The binder covered a surface made mostly of loops, with a few strand residues and a helical lysine, on a cupin domain-containing protein from Solirubrobacterales. Prolines, glycines and alanines were plentiful there, mixed with charged and aromatic side chains. Every structure and outcome described here was computed, and none was measured.

The target sequence, possibly one domain of the protein: MTGFSTVNLLEIEDSTGDRAPGMEARFGRKHLNSRDLGVSLFRYAPNLRSPMAHSHREQEEAYVVVAGSGRVLLDDQVQDLHQWDVVRVAPEIVRAFEAGPNGLDIIAIGGPKPPEGDGVPGTAAWPDAQ

The starting binder, a nanobody (VHH): QVKLQESGGGLVQPGESLTLSCAVSVRDFIFPLMGWYRQAPGKQREMVASIMLDDDASYLDSVKGRFTVSRDNTKNTVKLQMNSLKPEDTAIYYCNAVRGYYEKTDDYWGQGTQVTVSS

In silico complex, binder last:
């Protein structure tokens, strides 16, 4: 492994394929051959609620809003997201995202993860429409 | 509407290999977590292998190095390559897919496929 590597996240294949209309997920850890850092791009079409809610066993994550706006659900609390907001999320907190009217692009940054895997599926408890 | 169909089970000799495959009938669903469980007669169902959307895989300790899980999100399939099979691997193997989203979590199971490794 060399001491540095570069990848353009938009050149990484979208892991959702054609199964999640309006969503892209592009995972950088493997493409960067990174030991300690995950860096991924998630893109959500306008008004889309992510079909994925999850937490982690060990990995703290941060999410940077690089375009658009939206909301994040953190366990049972909702926060508004604006461009350049950064959200740090402790491993056990279930998180899910919702894009605003102009979509939402986020960079997810994760720390070291255990070799046996780290992600835990969760349930999003979005409040009913208001 | 979502249906999981396993294939690839059968009877083999110790040391041989099998590939299990699971096809998921879908509309616009994506599954953050897919995987394989097994249940031998008189035992509890146990997780054998799981795989996340980013290909992050987890394995039961007794199968590490022998089994490999993979997924193809374009075809919405998950596969389990089982090498160096042992009699203790004999079980019914079940495909599992999990979707956590919105107001509920959906957990889907196949009917199972028998794997028998003769002693």
């Amino acid at each position: 492994m060399t001491g540095f590597s570069t990848v353009n996240l938009l050149e990484i294949e979208d892991s959702t394929g054609d199964r999640a209309p309006g969503m892209e997920a592009r995972f950088g850890r493997k493409h960067l051959n990174s030991r300690d850092l995950g860096v991924s791009l998630f893109r959500y079409a306008p008004n889309l609620r992510s079909p994925m809610a999850h937490s982690h066993r060990e990995q703290e994550e941060a999410y940077v809003v690089v375009a658009g706006s939206g909301r994040v659900l953190l366990d049972d609390q909702v926060q508004d997201l604006h461009q350049w907001d950064v959200v740090r999320v402790a491993p056990e907190i279930v998180r899910a995202f919702e894009a605003g009217p102009n979509g939402l692009d986020i960079i997810a940054i994760g720390g070291p993860k255990p070799p046996e895997g780290d992600g835990v599926p969760g349930t999003a408890a979005w409040p009913d429409a208001q | 509407q979502v249906k999981l169909q396993e294939s690839g089970g059968g009877l083999v000799q110790p040391g041989e290999s099998l590939t299990l495959s699971c096809a998921v009938s879908v509309r616009d669903f994506i599954f953050p977590l897919m995987g394989w469980y097994r249940q031998a007669p008189g035992k509890q169902r146990e997780m054998v292998a799981s795989i996340m959307l980013d290909d992050d895989a987890s394995y039961l300790d007794s199968v590490k190095g022998r089994f490999t899980v993979s997924r193809d999100n374009t075809k919405n399939t998950v596969k389990l390559q089982m090498n160096s099979l042992k009699p203790e691997d004999t079980a019914i193997y079940y495909c599992n897919a999990v979707r956590g989203y919105y107001e509920k979590t959906d957990d889907y199971w196949g009917q199972g496929t028998q794997v028998t490794v003769s002693s």

Residues are numbered sequentially along each chain, without an antibody numbering scheme. The nanobody met the target through its three binding loops, CDR1, CDR2 and CDR3, and a short stretch of framework. Each design was made by editing the best binder so far, called the incumbent, and was then compared with it.

The first design changed Gly100 to Arg in CDR3, where the glycine had only grazed target Pro51, Met52, Ala53 and Gly122. It came out behind in the prediction. The variant could not be placed on the target with confidence, so its contacts were unknown. Glycine fits where other residues cannot, and a long, charged side chain may have lacked room.

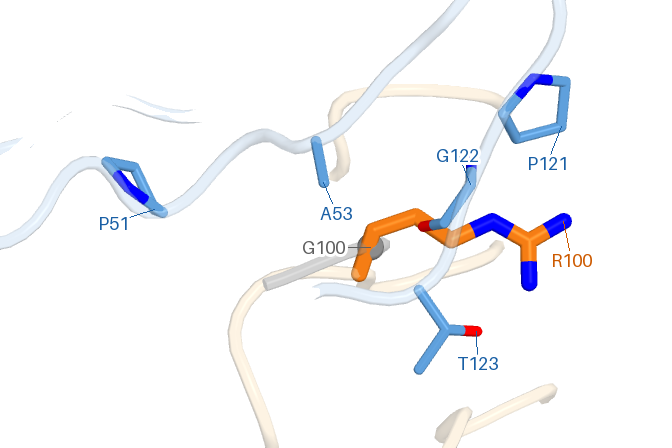
Gly100 to Arg, with the old residue in gray, the new side chain in orange and target residues, including Pro51, Ala53 and Gly122, in blue. Each close-up shows one of several predicted models, with close polar atoms joined by dashes; the discussion ignores those that don't recur across predictions.

Glu103 to Met replaced a CDR3 residue whose backbone was hydrogen-bonded to that of target Ala124. The edit was predicted to weaken binding, and no reliable pose emerged. Methionine can make the same backbone bond, so the old contact did not explain the result, although a preference for a polar side chain was one possibility.

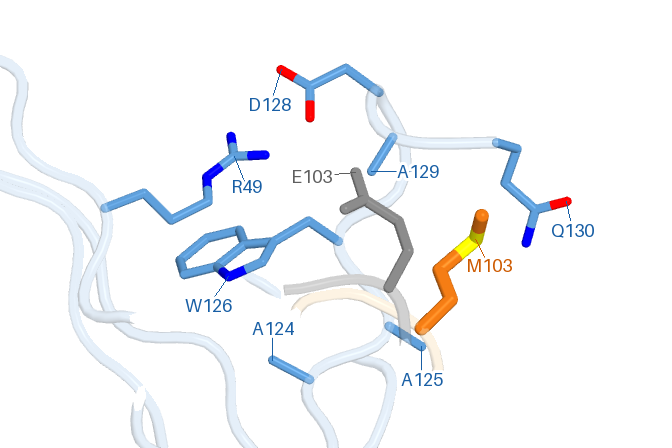
Glu103 to Met beside target Arg49, Ala124, Ala125 and Trp126.

The next design changed Gly100 to Ser, at the CDR3 position that skimmed target Pro51, Met52, Ala53 and Gly122. Predicted affinity was essentially unchanged, and the starting design remained the incumbent. The serine made faint contact with target Pro51, Ala53, Gly122 and Thr123. Set beside arginine, this suggested room for a small side chain but little to gain from one.

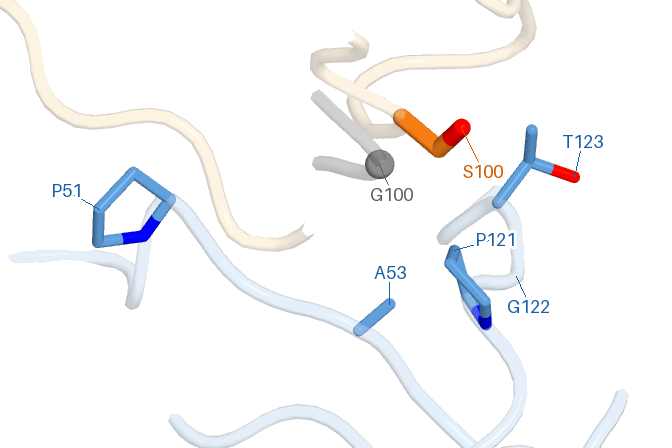
Gly100 to Ser near target Pro51, Ala53, Gly122 and Thr123.

Three edits then came together: Leu33 to Gly in CDR1, with Arg99 to Ser and Gly100 to Phe in CDR3. The leucine had rested on target Pro121, the arginine had brushed target Pro51, and the glycine had made the light contacts already described. The predicted effect was negative, with no dependable pose. Lost leucine packing and crowding by phenylalanine were both plausible, but no single edit could be blamed.

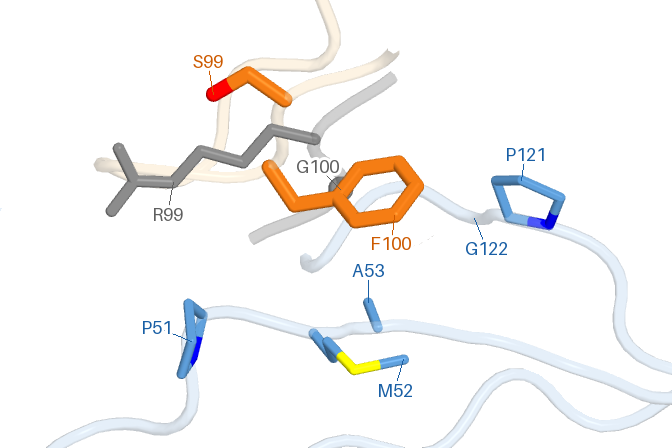
Gly100 to Phe and Arg99 to Ser, with target Pro51, Met52, Ala53 and Pro121.

Another design edited all three loops, with Phe29 to Ile in CDR1, Ala57 to Thr in CDR2 and Glu103 to Gln in CDR3. The phenylalanine had only just reached target Arg19, the alanine had skimmed target Pro115 through Gly117, and the glutamate had held its backbone bond to target Ala124. The modelled interface improved, and all three edits passed into the new incumbent.

Binder Ile29 and Thr57 formed backbone-to-backbone hydrogen bonds with target Arg19 and Gly117, respectively, as did binder Gly100 with target Pro51. Binder Gln103 touched target Thr123 and Ala124 only lightly, and losses elsewhere included the salt bridge from binder Asp56 to target Lys113. The loops may have settled into a better backbone fit, but the credit belonged to the set as a whole.

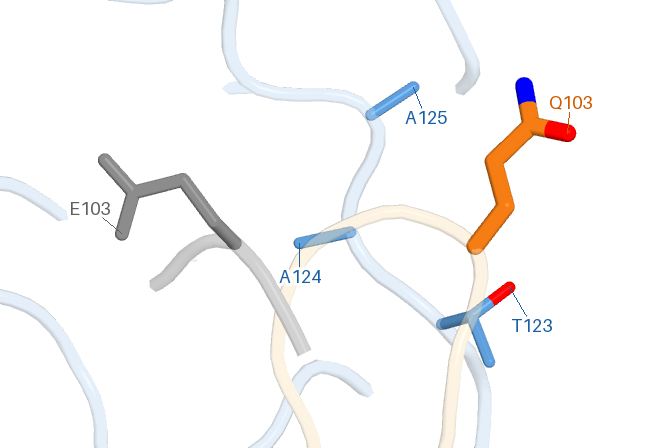
Glu103 to Gln near target Thr123, Ala124 and Ala125, with the old binder laid onto the new pose.

Arg99 to Lys exchanged one positive residue for another at a CDR3 position in slight contact with target Pro51. Predicted affinity was far lower, and the binder's placement became uncertain. So faint a contact could not account for the drop. Arginine's guanidinium group may have supported the loop's shape in a way lysine could not, since equal charge does not mean equal hydrogen bonding.

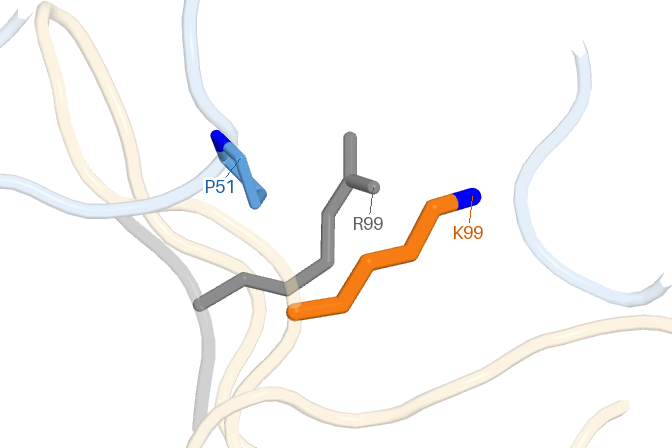
Arg99 to Lys beside target Pro51.

In CDR1, Ile30 to Lys replaced a side chain that lay against target Thr16, Arg19 and Ala20. This design came out far behind in the prediction and yielded no trustworthy pose. A likely reason was that it gave up branched, nonpolar packing while bringing a positive charge near the target's arginine.

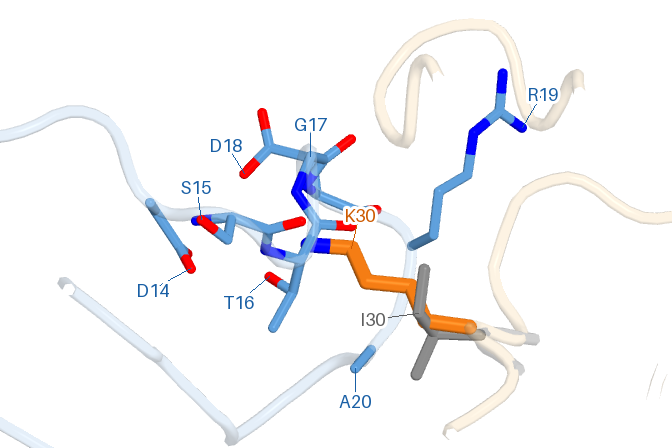
Ile30 to Lys near target Thr16, Arg19 and Ala20, with the variant laid onto the earlier design's pose.

Tyr102 to Asp altered a CDR3 residue that shared a backbone hydrogen bond with target Ala124 and leaned on target Ala125. The edit was predicted to strengthen binding and was carried forward. The aspartate formed a salt bridge with target Arg49, packed against target Ala129 and Gln130, and hydrogen-bonded to the latter's backbone. Binder Gln103 gained a bond to the backbone of target Trp126, while binder Asp55 lost its salt bridge to target Lys30. Pairing a carboxylate with the arginine probably helped anchor CDR3.

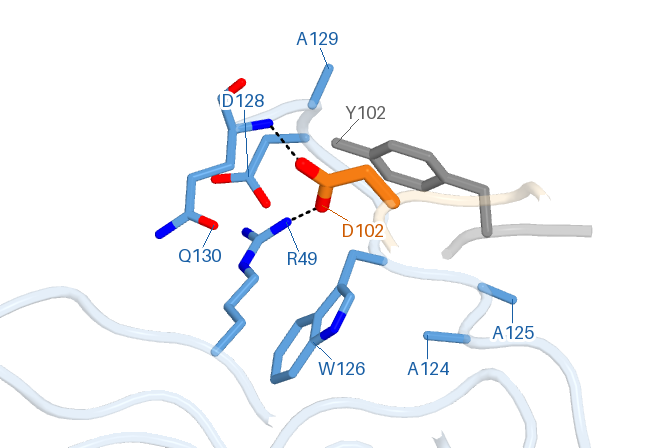
Tyr102 to Asp among target Arg49, Ala124, Ala129 and Gln130.

The next design combined Gly100 to Ser, Asp102 to Asn and Gln103 to Leu in CDR3. The glycine had bonded to the backbone of target Pro51, the aspartate had paired with target Arg49, and the glutamine had bonded to the backbones of target Ala124 and Trp126. The modelled interface deteriorated sharply.

The serine made hydrogen bonds to the target backbone at Met52, Ala53 and Gly122. However, the asparagine offered target Arg49 only a hydrogen bond, and the leucine lost the bond to target Trp126. Serine alone had been neutral in the starting design, so suspicion fell on the other two edits, though neither was isolated.

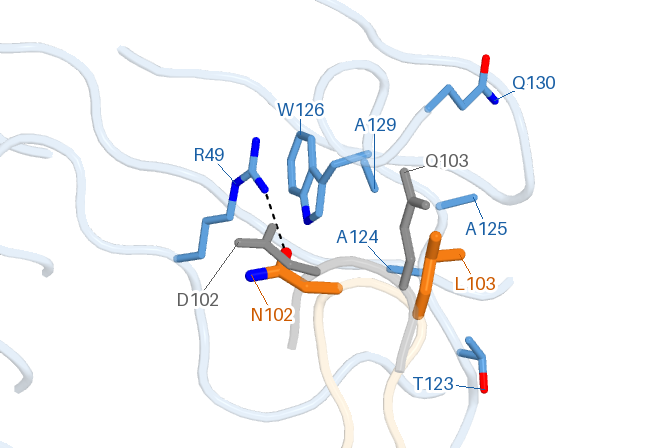
Asp102 to Asn and Gln103 to Leu, with target Arg49, Ala124, Trp126 and Ala129.

Tyr59 to Asn changed a CDR2 residue that had scarcely touched target Glu116. The predicted effect was neutral, and the incumbent kept its tyrosine. The asparagine did form a hydrogen bond with that glutamate, but such a bond may do little more than replace those both groups would make with water.

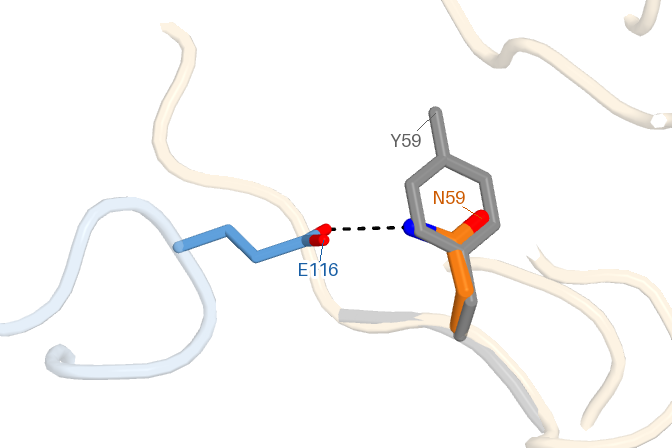
Tyr59 to Asn beside target Glu116.

Thr105 to Ile, in CDR3, replaced a residue that was hydrogen-bonded to target Thr123. Predicted affinity was lower. The isoleucine lay against target Gly122 and Thr123 without that bond. Binder Asp55 and Asp56 regained their salt bridges, although the latter lost a bond to target Gly117. Both threonine and isoleucine branch near the backbone, so the missing hydroxyl or the added bulk was a plausible cause.

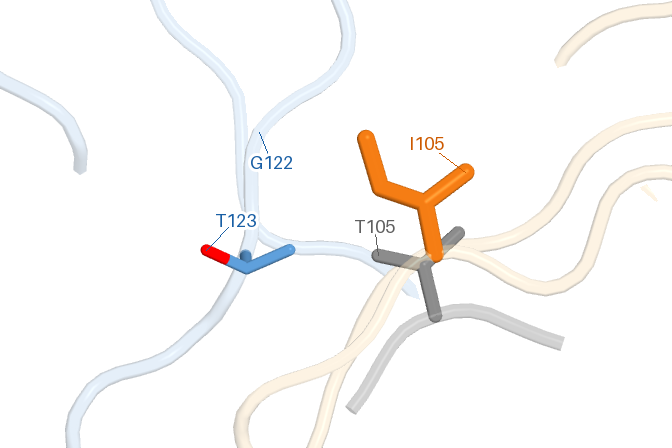
Thr105 to Ile next to target Gly122 and Thr123.

Gln103 to Met edited the CDR3 residue that packed against target Ala125 and bonded to the backbones of target Ala124 and Trp126. The modelled interface deteriorated. Methionine kept both alanine contacts but lost the hydrogen bond to target Trp126. Together with the earlier methionine and leucine designs, this pointed toward a need for a polar side chain here.

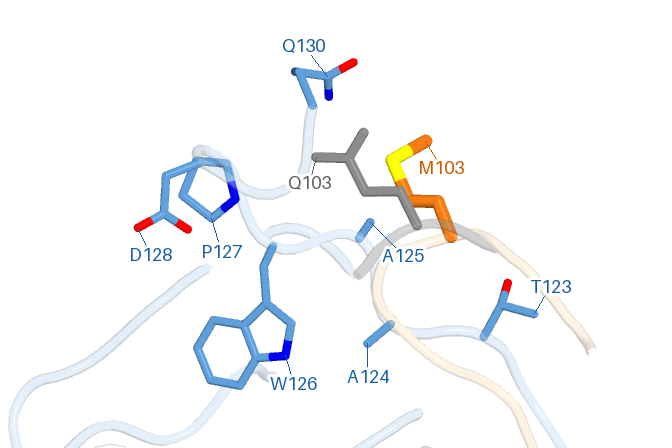
Gln103 to Met alongside target Ala124, Ala125 and Trp126.

Tyr101 to Val shortened a CDR3 side chain that rested on target Arg49 and Pro51. The design came out ahead in the prediction and became the incumbent. Valine packed against the same two residues, while binder Ile30 gained contact with target Pro51 and binder Gln103 lost its packing on target Ala125. These shifts did not clearly explain the gain, though a compact side chain may have let the loops sit more comfortably.

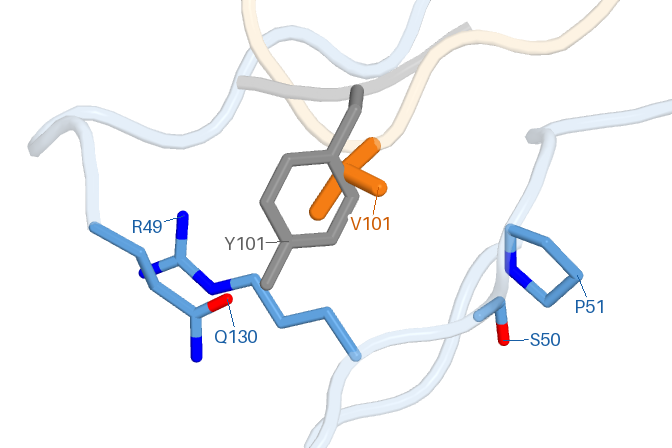
Tyr101 to Val with target Arg49, Ser50 and Pro51.

In CDR2, Asp54 to Phe replaced a small acidic residue lying against target Phe27. The predicted effect was strongly negative. The new ring reached target Ser15, Thr16, Met23, Ala25 and Phe27, but in CDR1, binder Asp28, Ile29 and Ile30 lost contacts with target Pro21, Arg19 and Pro51, respectively. The ring may have shifted the binder, buying local packing at the expense of a neighbouring loop.

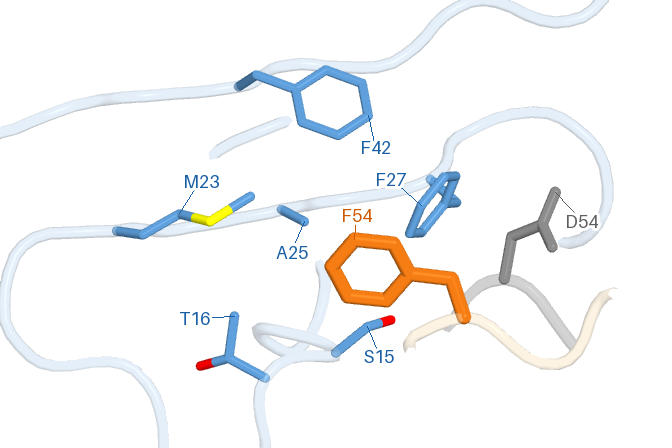
Asp54 to Phe among target Ser15, Thr16, Met23, Ala25 and Phe27.

Thr105 to Glu changed a CDR3 residue that, in this incumbent, only brushed target Gly122 and Thr123. It was predicted to weaken binding greatly. The glutamate found no consistent partner on the target, and among other shifts, binder Ile30 and Pro32 lost their packing on target Pro51. As with isoleucine, a larger side chain without a hydroxyl seemed ill suited to this position, although the faint starting contacts did not explain the size of the drop.

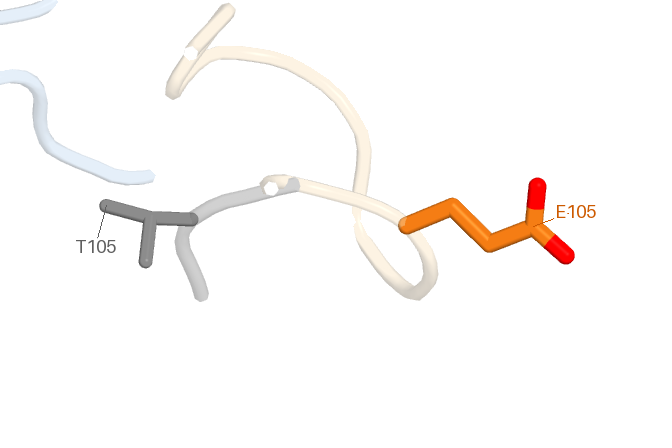
Thr105 to Glu, with the old binder laid onto the new pose and no target residue close enough to be drawn.

Met52 to Glu, in the binder's CDR2, replaced a side chain that packed against target Gly119 and the target's own Met52. Predicted affinity was higher, and the edit was kept. The glutamate formed a salt bridge with target Lys113 and hydrogen bonds to the backbones of target Asp118 and Gly119. Binder Asp54 also paired with that lysine, although some CDR1 packing was lost. A carboxylate probably suited this site because it could meet a positive charge and backbone NH groups at once.

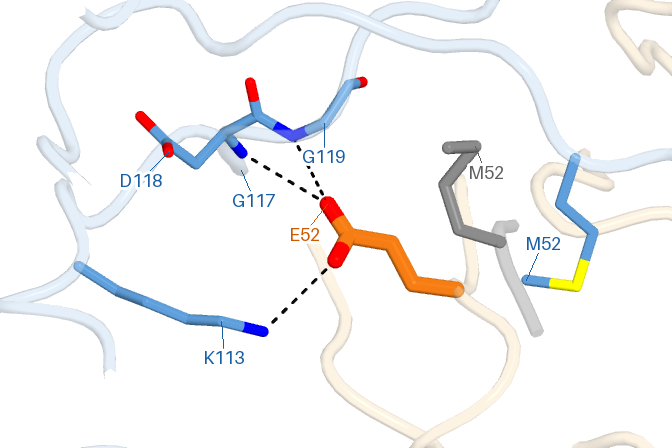
Binder Met52 to Glu with target Met52, Lys113, Asp118 and Gly119.

That design was the best overall, coming out far ahead of the start in the prediction, with a confidently modelled interface. It carried Phe29 to Ile, Met52 to Glu, Ala57 to Thr, Tyr101 to Val, Tyr102 to Asp and Glu103 to Gln.

Its sequence: QVKLQESGGGLVQPGESLTLSCAVSVRDIIFPLMGWYRQAPGKQREMVASIELDDDTSYLDSVKGRFTVSRDNTKNTVKLQMNSLKPEDTAIYYCNAVRGVDQKTDDYWGQGTQVTVSS

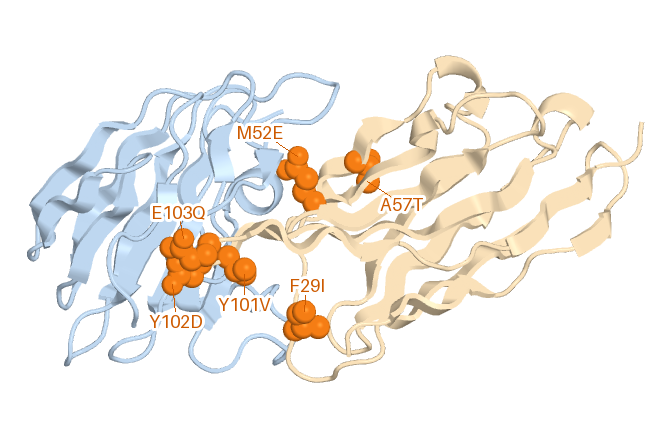
The whole final complex, with the target in pale blue, the binder in pale orange and side chains that differ from the start as orange spheres.

Against this target, the predictions favored acidic side chains facing two positive charges: binder Glu52, Asp54 and Asp56 around target Lys113, and binder Asp102 at target Arg49. They also favored hydrogen bonds to the target's backbone, made by the main chain of binder Ile29 and Gly100 and by polar residues at binder Asn73, Gln103 and Thr105. Nonpolar packing came from side chains of modest size, with binder Ile30 on target Arg19, Pro32 on target Met52, Leu33 and Val98 on target Pro121, Leu53 on target Phe27, and Val101 on target Pro51.

In the binder, the predictions favored keeping arginine at 99 and a small residue at 100. They argued against lysine at 30, a bulky ring at 54, nonpolar side chains at 103, and isoleucine or glutamate at 105. Added contacts alone did not ensure higher predicted affinity, which appeared to depend on matching the target's charges and backbone while keeping all three loops seated.